# Exploring an antibody interface with a bacterial transcriptional regulator

Our starting design is an antibody Fv, a paired VH and VL, set against a transcriptional regulator from Enterobacteriaceae, or possibly one domain of it.

Target sequence: MTLTQIHALLAVLEYGGFTEASKRLYMTQSAVSQAISALEDELGVDILIRERRKEIEITAAGSRIVRHLRAIQRDVNAVKEIAEQEKTNPTRTLRIGCFPSACACILPRCDSLF

Starting design: VH: QVQLQQSRAELARPGASVKMSCKASGYIFEVHSMQWVKQRPGQALEWIGYIFILVQYVKNNQKFKDKATLTADKSSSTAYMQLSSLTSDDSAVYYCARRKSNKAYWGQGTTLTVSS VL: DIVLTQSPAILSVTPGDSVSLSCRASQSVDDDLHWYQQRSHESPRLLITYENRLASGIPSRFSGNGSGTDFTLNINSVETEDFGMYFCQQDDDYPDTFGGGTKLEIK

Backbone model:
């Protein structure tokens, strides 16, 4: 299961189809479709209902899975946000001297304070 | 058993807004789309648009883009359509509908009458 | 927008007759053509989907054929419950559109 596959599925749902999702992701429609199919094959369940109709539908199992995939995407975005903050503050490691010996002997704790 | 129960008939004045409802039962509401259709007396049906409930994605007929606003409340299994800036041309029966494969489910319709 | 033209506008028949209703699209809709029945004071009812597939619960006296731009709804041996309006609908391209309808009435 890849982040690209998750992002492809969520984009199809959020933007109402393969055409708009492919534009937003800078992928072909066939690439979007293949990414979603690969995800479904790995999980062993169908998520999208690929009927001849234009509007998007999902399976009941798909609805439950999508809830978790949205949580994963939120956590991925949070990781990227943290990394971006560290790039704008490359010297964030504090110059503070540890007051009393309690601070100096807890390197991981001092690290977690920031 | 799938049912779509629409709100009662509405009487409104020109320039007002009205919000009608379509309560769904007998299926998992959020995994499907809800269609909305207009029928003026003695005239063809007109497609207004649909809402995909899970993410509330809306596709409108361009003709109704500024007239109709489609929303949904997942917790109450209810879809809504708000019609704004009412005119006599908005007097019609409005249907909610859902289609799946070789089945279609329609509400009983909500009649809107706009009169001065 | 894709225009669907239905003919005839009114079709007067005696119960037991067999009839054909026509729907013509302004451009190809492949087989994305559906047929609905609407009896007086009722909601529409799906009869045929994808030009020739019988909808769930619809009697086999209803059938559809055609493709592209020319479509036909057939009713073999019309019954009294069949009188009413018949609409074609396409969902090949946005916006979805409906035909003007054919009224099937008792002669």
């Amino acid at each position: 299961m890849t982040l690209t596959q998750i992002h492809a599925l969520l984009a199809v749902l959020e933007y109402g189809g393969f055409t708009e999702a492919s534009k937003r992701l800078y992928m072909t429609q066939s690439a979007v479709s293949q990414a979603i199919s690969a995800l479904e094959d790995e999980l062993g369940v169908d998520i999208l209902i690929r009927e001849r109709r234009k509007e998007i539908e999902i399976t009941a199992a798909g609805s439950r899975i999508v809830r978790h995939l949205r949580a994963i995407q939120r956590d991925v975005n949070a990781v990227k946000e943290i990394a971006e903050q560290e790039k704008t503050n490359p010297t964030r490691t504090l110059r503070i001297g540890c007051f009393p010996s309690a601070c100096a002997c807890i390197l991981p704790r001092c690290d977690s304070l920031f | 058993q799938v049912q779509l129960q629409q709100s009662r008939a509405e009487l409104a004045r020109p320039g007002a807004s009205v919000k009608m409802s379509c309560k769904a039962s007998g299926y998992i509401f959020e995994v499907h789309s809800m269609q909305w259709v207009k029928q003026r007396p003695g005239q063809a049906l007109e497609w207004i648009g649909y809402i995909f409930i899970l993410v509330q994605y809306v596709k409108n007929n361009q003709k109704f883009k500024d007239k109709a606003t489609l929303t949904a409340d997942k917790s109450s299994s209810t879809a809504y359509m708000q019609l704004s800036s009412l005119t006599s041309d908005d007097s019609a029966v409005y249907y909610c509908a859902r289609r799946k494969s070789n089945k279609a489910y329609w509400g009983q319709g909500t009649t809107l009458t706009v009169s001065s | 927008d894709i225009v669907l033209t239905q003919s005839p506008a009114i079709l007067s028949v005696t119960p037991g007759d067999s009839v054909s209703l026509s729907c013509r699209a302004s451009q190809s809709v492949d087989d994305d053509l559906h047929w609905y029945q609407q009896r007086s004071h009722e909601s529409p009812r799906l009869l045929i989907t994808y030009e020739n597939r019988l909808a769930s619960g619809i009697p086999s006296r209803f059938s559809g054929n055609g493709s592209g731009t020319d479509f036909t709804l057939n009713i073999n041996s019309v019954e009294t419950e069949d009188f009413g309006m018949y609409f074609c609908q396409q969902d090949d391209d946005y916006p979805d559109t409906f035909g003007g309808g054919t009224k099937l009435e008792i002669k």

Residues are numbered sequentially along each chain, not by an antibody scheme. All structures and outcomes here come from a model: they are plausible predictions that no experiment has checked.

The Fv sits along a target loop running from Glu51 to Ile58. VL mostly meets the loop's basic residues, while VH CDR-H3 touches Glu51 and Arg53. CDR-H1 and CDR-H2 cover the rest of the loop and reach the neighbouring helices, around the target's Leu13 and Val66. Each candidate is built on the best design so far and compared with it.

## 1. VH V55A and VL Y50F

Q: VH Val55 rests against the target's Leu13, and VL Tyr50 against its Arg52. What happens when V55A and Y50F trim both?

A: The candidate ranks worse, and the model cannot place it reliably. Losing either the valine's methyl groups or the tyrosine's hydroxyl could be responsible.

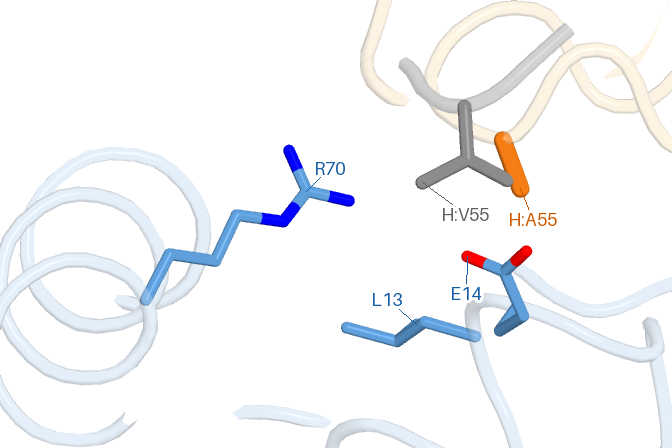
VH V55A near target Leu13, Glu14 and Arg70, with the old side chain gray, the new one orange and target residues blue. Each close-up shows one of several predicted models, with close polar atoms joined by dashes; the text counts only contacts that most of the models share.

## 2. VL D31W

Q: In CDR-L1, Asp31 forms a salt bridge with the target's Arg52. How does tryptophan fare there?

A: Computed binding goes down sharply, and no dependable pose emerges. The mutation removes a charge pair and adds a bulky ring, and either might hurt.

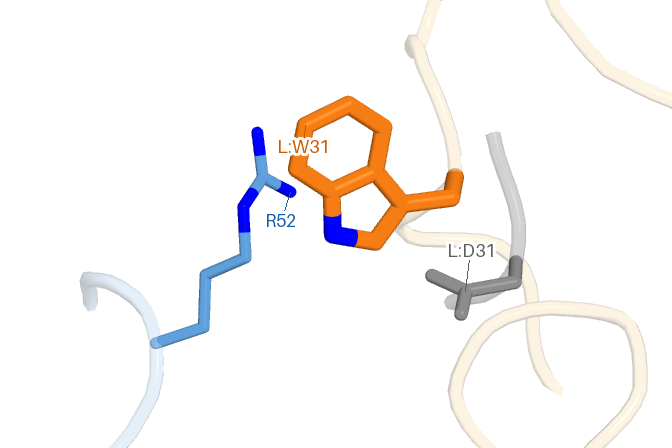
VL D31W beside target Arg52.

## 3. VH Y57P

Q: Tyr57 of CDR-H2 lies against the target's Tyr15 and Gly16. What does proline do in its place?

A: This is a much poorer predicted binder, with an uncertain placement. Proline probably cannot cover the same surface as the aromatic ring, and it also constrains the backbone.

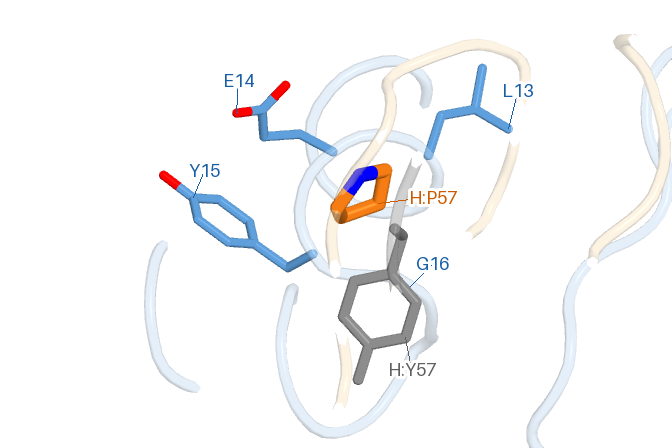
VH Y57P with target Leu13, Glu14, Tyr15 and Gly16.

## 4. VL Y50R/Y94W

Q: These VL tyrosines lean on basic target residues, Tyr50 on Arg52 and Tyr94 on Lys54. What comes of changing both?

A: The pair scores far below the best design so far and finds no settled position. An added arginine may be repelled by the basic loop, though the larger tryptophan could contribute too.

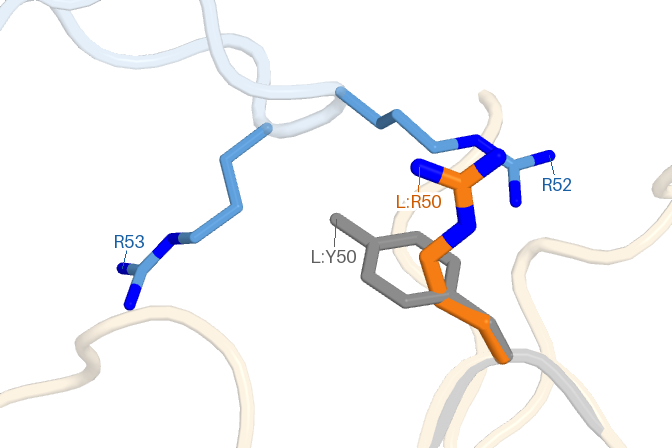
VL Y50R, laid onto the earlier design's pose, near target Arg52 and Arg53.

## 5. VL D31G

Q: VL Asp31 pairs with the target's Arg52. What if its side chain is simply removed?

A: The mutation is predicted to be very damaging, and the pose is again unreliable. Since both a tiny and a bulky replacement fare badly, the lost negative charge is the likely common cause.

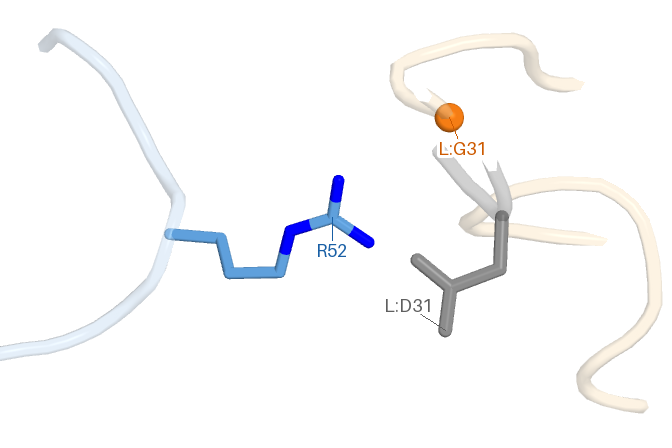
VL D31G beside target Arg52.

## 6. VL Y50E/R53K

Q: VL Tyr50 contacts the target's Arg52, and VL Arg53 holds a like charge close to it. How do glutamate and lysine compare?

A: Computed binding is essentially unchanged, and the starting design stays. Glu50 only grazes Arg52, Lys53 makes no lasting target contact, and VH His32 gains a hydrogen bond to the target's Glu57. Reduced repulsion may offset the lost packing.

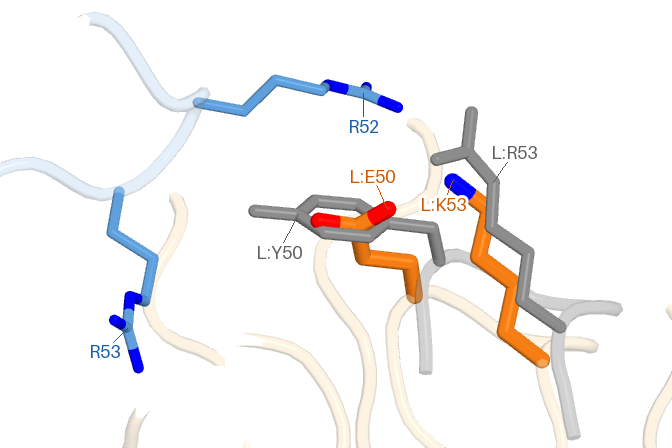
VL Y50E/R53K with target Arg52 and Arg53.

## 7. VH V31N and VL D92S

Q: VH Val31 packs against the target's Ile58 and shares a backbone hydrogen bond with it, while VL Asp92 just brushes Lys54. What do these two mutations change?

A: The candidate ranks about level and is not carried forward. Asn31 keeps the Ile58 contacts and adds hydrogen bonds to the target's Ser63 and Thr59 backbone, while Ser92 remains peripheral. VH His32 also engages the target's Glu57, and VH Ser101 adds a backbone bond to Glu51. These extra contacts bring no clear net gain.

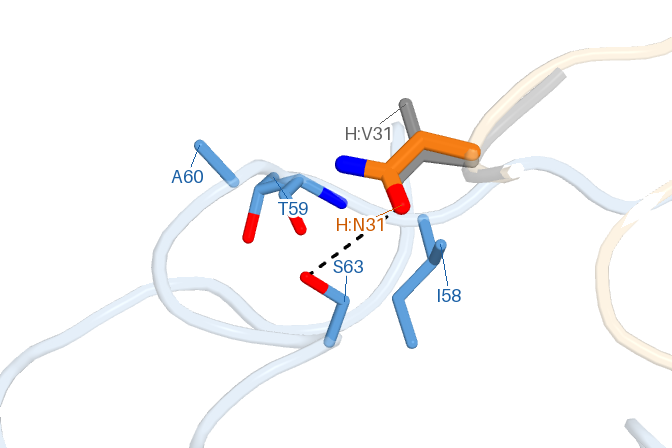
VH V31N with target Ile58, Thr59, Ala60 and Ser63.

## 8. VH S101Y and VL Y50D

Q: VH Ser101 hydrogen bonds to the target's Glu51, and VL Tyr50 lies against Arg52. What if the first becomes tyrosine and the second aspartate?

A: Predicted binding falls steeply, leaving no trustworthy pose. An acid at VL position 50 is tolerated in candidate 6, so crowding by Tyr101 is a suspect, but neither mutation is tested alone.

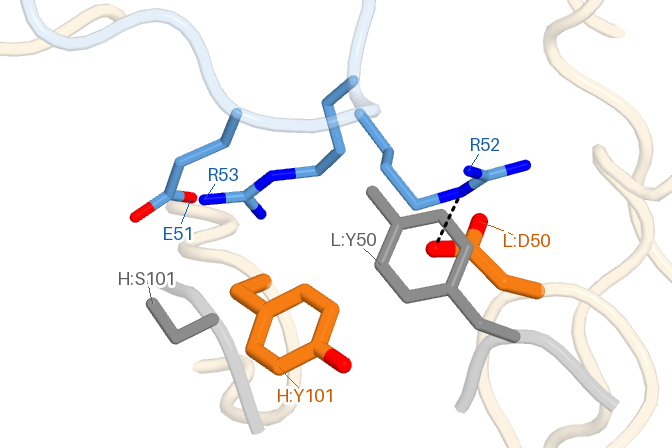
VL Y50D and VH S101Y near target Glu51, Arg52 and Arg53.

## 9. VH F52L

Q: VH Phe52 nestles among the target's Leu13, Ile56 and Ile58. How does another hydrophobic residue do?

A: Leucine ranks far worse, and the model cannot settle on a complex. This greasy patch seems to need the size or flat shape of the ring as well as its hydrophobicity.

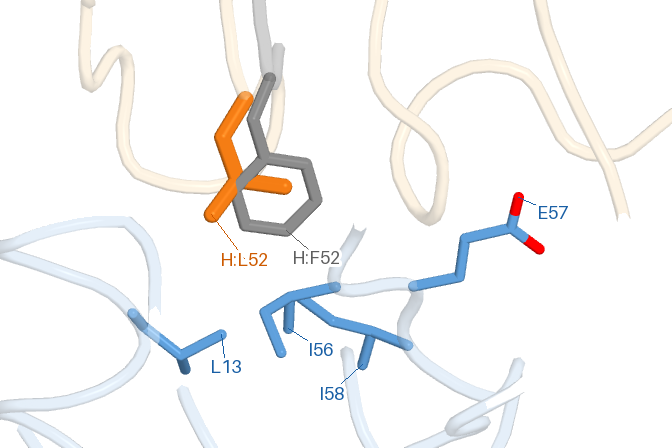
VH F52L among target Leu13, Ile56, Glu57 and Ile58.

## 10. VH E30S

Q: Glu30 in CDR-H1 makes only glancing contact with the target's Ser63. What is the effect of serine?

A: It scores far below the best design so far, without a reliable placement. So faint a contact does not explain the drop, though the negative charge may matter near the target's arginines.

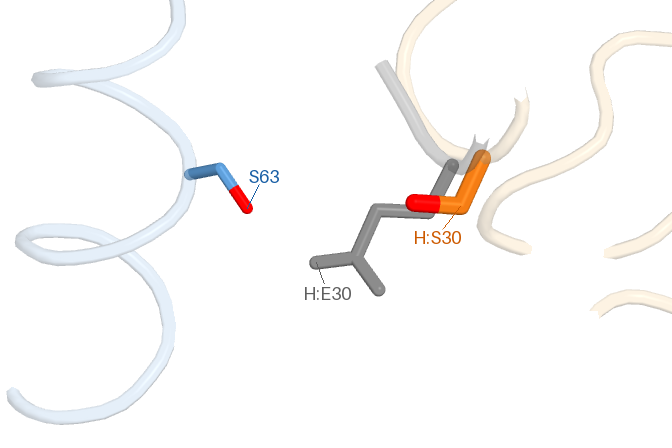
VH E30S near target Ser63.

## 11. VL D91T/Y94K

Q: Both CDR-L3 residues meet the target's Lys54, Asp91 through a backbone hydrogen bond and Tyr94 through packing. How do threonine and lysine fare?

A: They make a far poorer predicted binder, whose position is uncertain. Removing an acid and adding a base probably both work against this positive loop, though their effects cannot be separated.

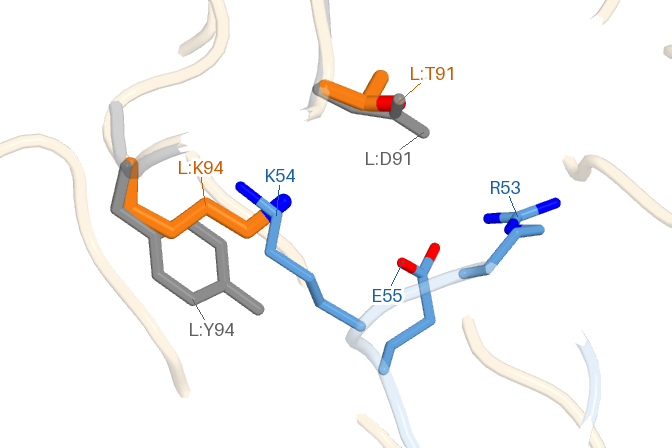
VL D91T/Y94K, laid onto the earlier design's pose, with target Arg53, Lys54 and Glu55.

## 12. VL Y94W

Q: VL Tyr94 lies along the target's Lys54. What does tryptophan do on its own?

A: Computed binding goes down, and the pose is doubtful. Tyrosine's size or hydroxyl may suit this spot better. The loss is milder than in candidate 4, suggesting that VL Y50R adds its own penalty there.

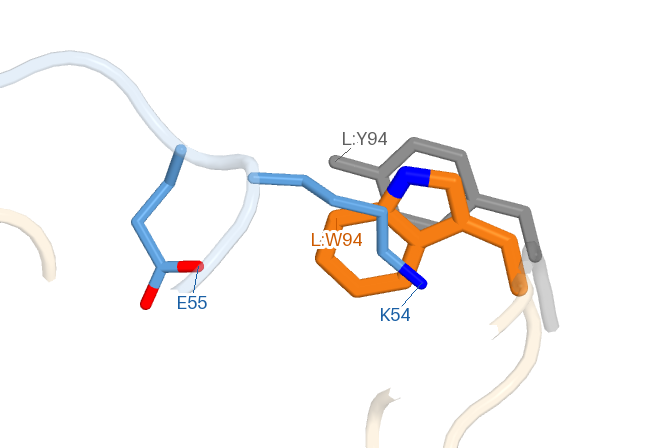
VL Y94W beside target Lys54 and Glu55.

## 13. VH V31N/L54F

Q: VH Val31 sits against the target's Ile58, and VH Leu54 touches Val66 on a helix. What happens with asparagine and phenylalanine?

A: The candidate is a far better predicted binder and becomes the best design so far. Phe54 spreads across the target's Ile58, Ser63, Val66 and Arg70, while Asn31 again bonds to Ser63 and the Thr59 backbone. VH His32 and Ser33 gain hydrogen bonds to the target's Glu57, although Ser33 loses its packing on Glu55.

V31N brings no gain alongside VL D92S, so the ring's broader coverage is the likelier driver, but the two mutations may depend on each other.

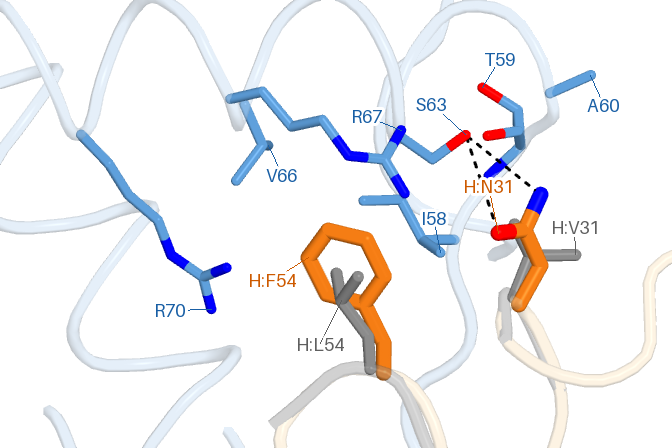
VH V31N/L54F with target Ile58, Thr59, Ser63, Val66 and Arg70.

## 14. VH F54L and VL R53L

Q: VH Phe54 now spans the target's Ile58 and the adjacent helix, while VL Arg53 remains near the target's Arg52. What if both become leucine?

A: The result ranks worse. VH Leu54 reaches only Ile58, VL Leu53 has no stable target contact, and VH Lys74 comes near the like-charged target Arg70. Lost helix packing is a plausible cause, although the VL mutation clouds the comparison.

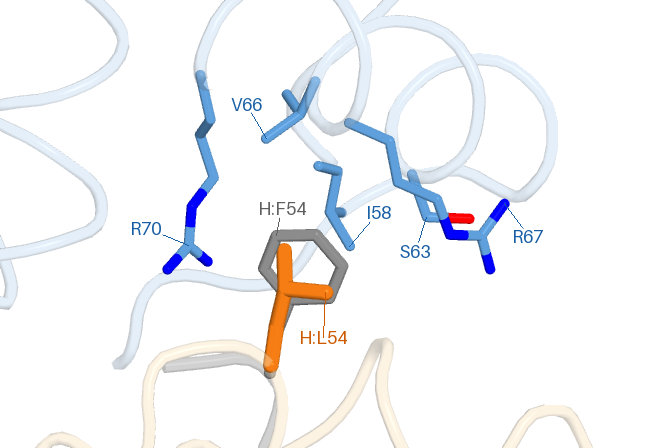
VH F54L with target Ile58, Ser63, Val66, Arg67 and Arg70.

## 15. VH Y57G

Q: VH Tyr57 covers the target's Tyr15 and Gly16. How does glycine behave here?

A: It is predicted to be highly damaging, and no clear pose forms. Rigid proline and flexible glycine both fare badly, which points to the missing tyrosine side chain.

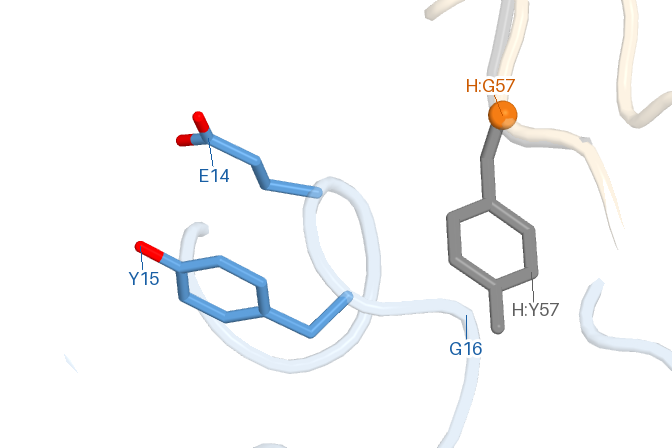
VH Y57G, laid onto the earlier design's pose, near target Glu14, Tyr15 and Gly16.

## 16. VH Q35K/F54Q

Q: VH Gln35 hydrogen bonds to the target's Glu55, and VH Phe54 lies over Ile58 and the Val66 helix. What do lysine and glutamine do?

A: Computed binding drops heavily, and the placement becomes unreliable. Glutamine likely matches the hydrophobic surface poorly, and lysine may not fit despite its charge complementing Glu55. Either could account for the loss.

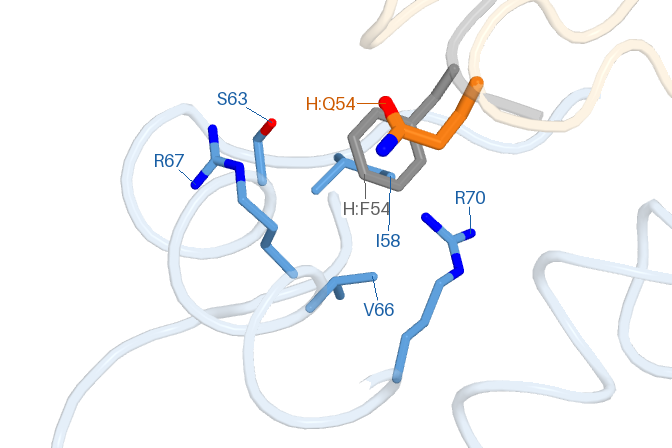
VH F54Q with target Ile58, Ser63, Val66, Arg67 and Arg70.

## 17. VH V55T

Q: VH Val55 touches the target's Leu13. What follows from swapping one of its methyl groups for a hydroxyl?

A: The mutation is predicted to be advantageous and is carried forward. Thr55 still packs against Leu13, now also reaches Glu14, and hydrogen bonds to the Leu13 backbone. It probably helps by keeping valine's branched shape while satisfying a polar group on the target.

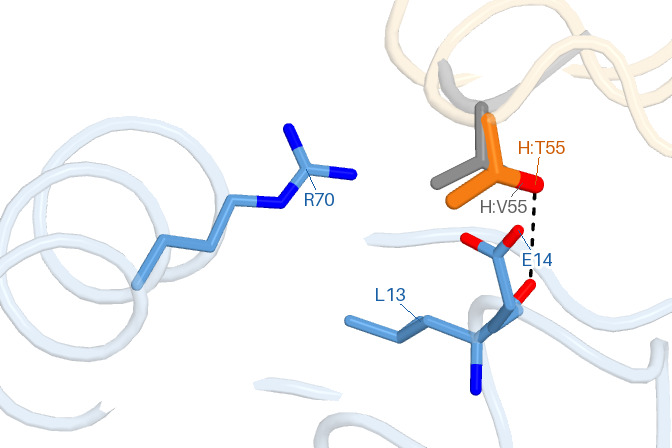
VH V55T with target Leu13, Glu14 and Arg70.

## 18. VH S33T/S101T

Q: VH Ser33 has a backbone hydrogen bond with the target's Glu57, and VH Ser101 bonds to Glu51. What if each gains a methyl group?

A: This candidate scores above the best design so far, and both mutations are kept. Thr33 retains the backbone bond, adds another hydrogen bond to Glu57, and packs against Glu55 and Glu57. Thr101 preserves the Glu51 bonds. At the target's Arg53, VH Arg99 gains packing and VL Asp91 a salt bridge. The new contacts hint at Thr33, but neither mutation is isolated.

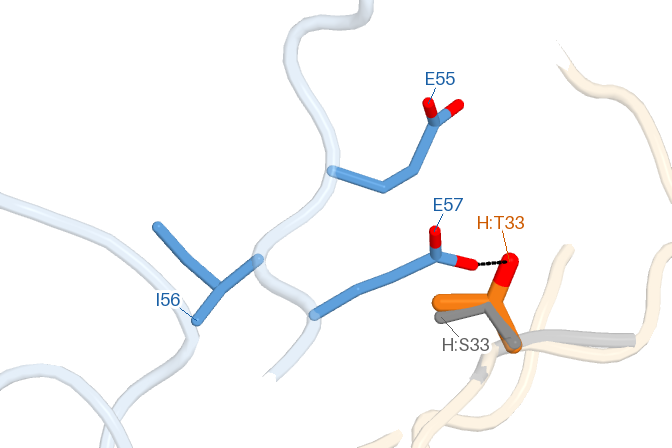
VH S33T with target Glu55, Ile56 and Glu57.

## What this target wants

The best design overall is candidate 18, which carries VH V31N/S33T/L54F/V55T/S101T and the original VL. It is a far better predicted binder than the start, and its interface is modelled with confidence.

Final design: VH: QVQLQQSRAELARPGASVKMSCKASGYIFENHTMQWVKQRPGQALEWIGYIFIFTQYVKNNQKFKDKATLTADKSSSTAYMQLSSLTSDDSAVYYCARRKTNKAYWGQGTTLTVSS VL: DIVLTQSPAILSVTPGDSVSLSCRASQSVDDDLHWYQQRSHESPRLLITYENRLASGIPSRFSGNGSGTDFTLNINSVETEDFGMYFCQQDDDYPDTFGGGTKLEIK

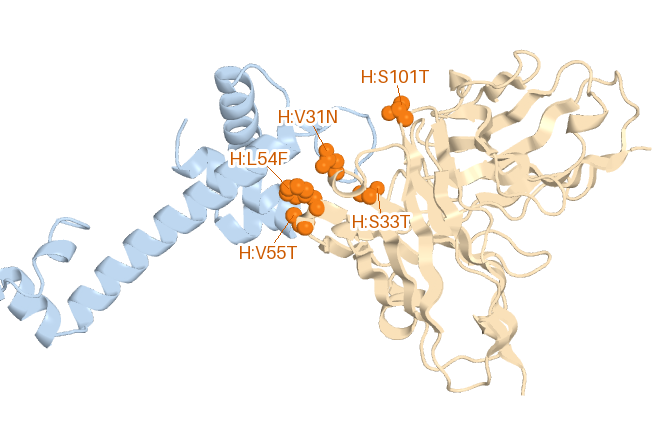
The whole final complex, with the target pale blue, the binder pale orange and side chains that differ from the start as orange spheres.

The predictions favor aromatic rings in CDR-H2: Phe52 against the target's Leu13, Ile56 and Ile58, Phe54 across Ile58 and the Val66 helix, and Tyr57 over Tyr15 and Gly16. Around them, they favor compact hydrogen-bonding side chains. VH Thr55 meets the Leu13 backbone, while VH Asn31, Thr33, Gln35 and Thr101 line the target loop, though these are only tested in combinations.

The target's basic residues appear to want acids opposite them. VL Asp31 and Asp32 pair with Arg52, Asp91 with Arg53, and Asp96 with Lys54, where VL Tyr94 also packs. VH Glu30 forms a salt bridge with the target's Arg67 in the final model, which may explain its sensitivity.

The predictions argue against shrinking the CDR-H2 rings, removing VL Asp31 or VH Glu30, and enlarging VL Tyr94. Less directly, they also warn against bulk at VH position 101 and added positive charge facing the target's Arg52 to Lys54 stretch.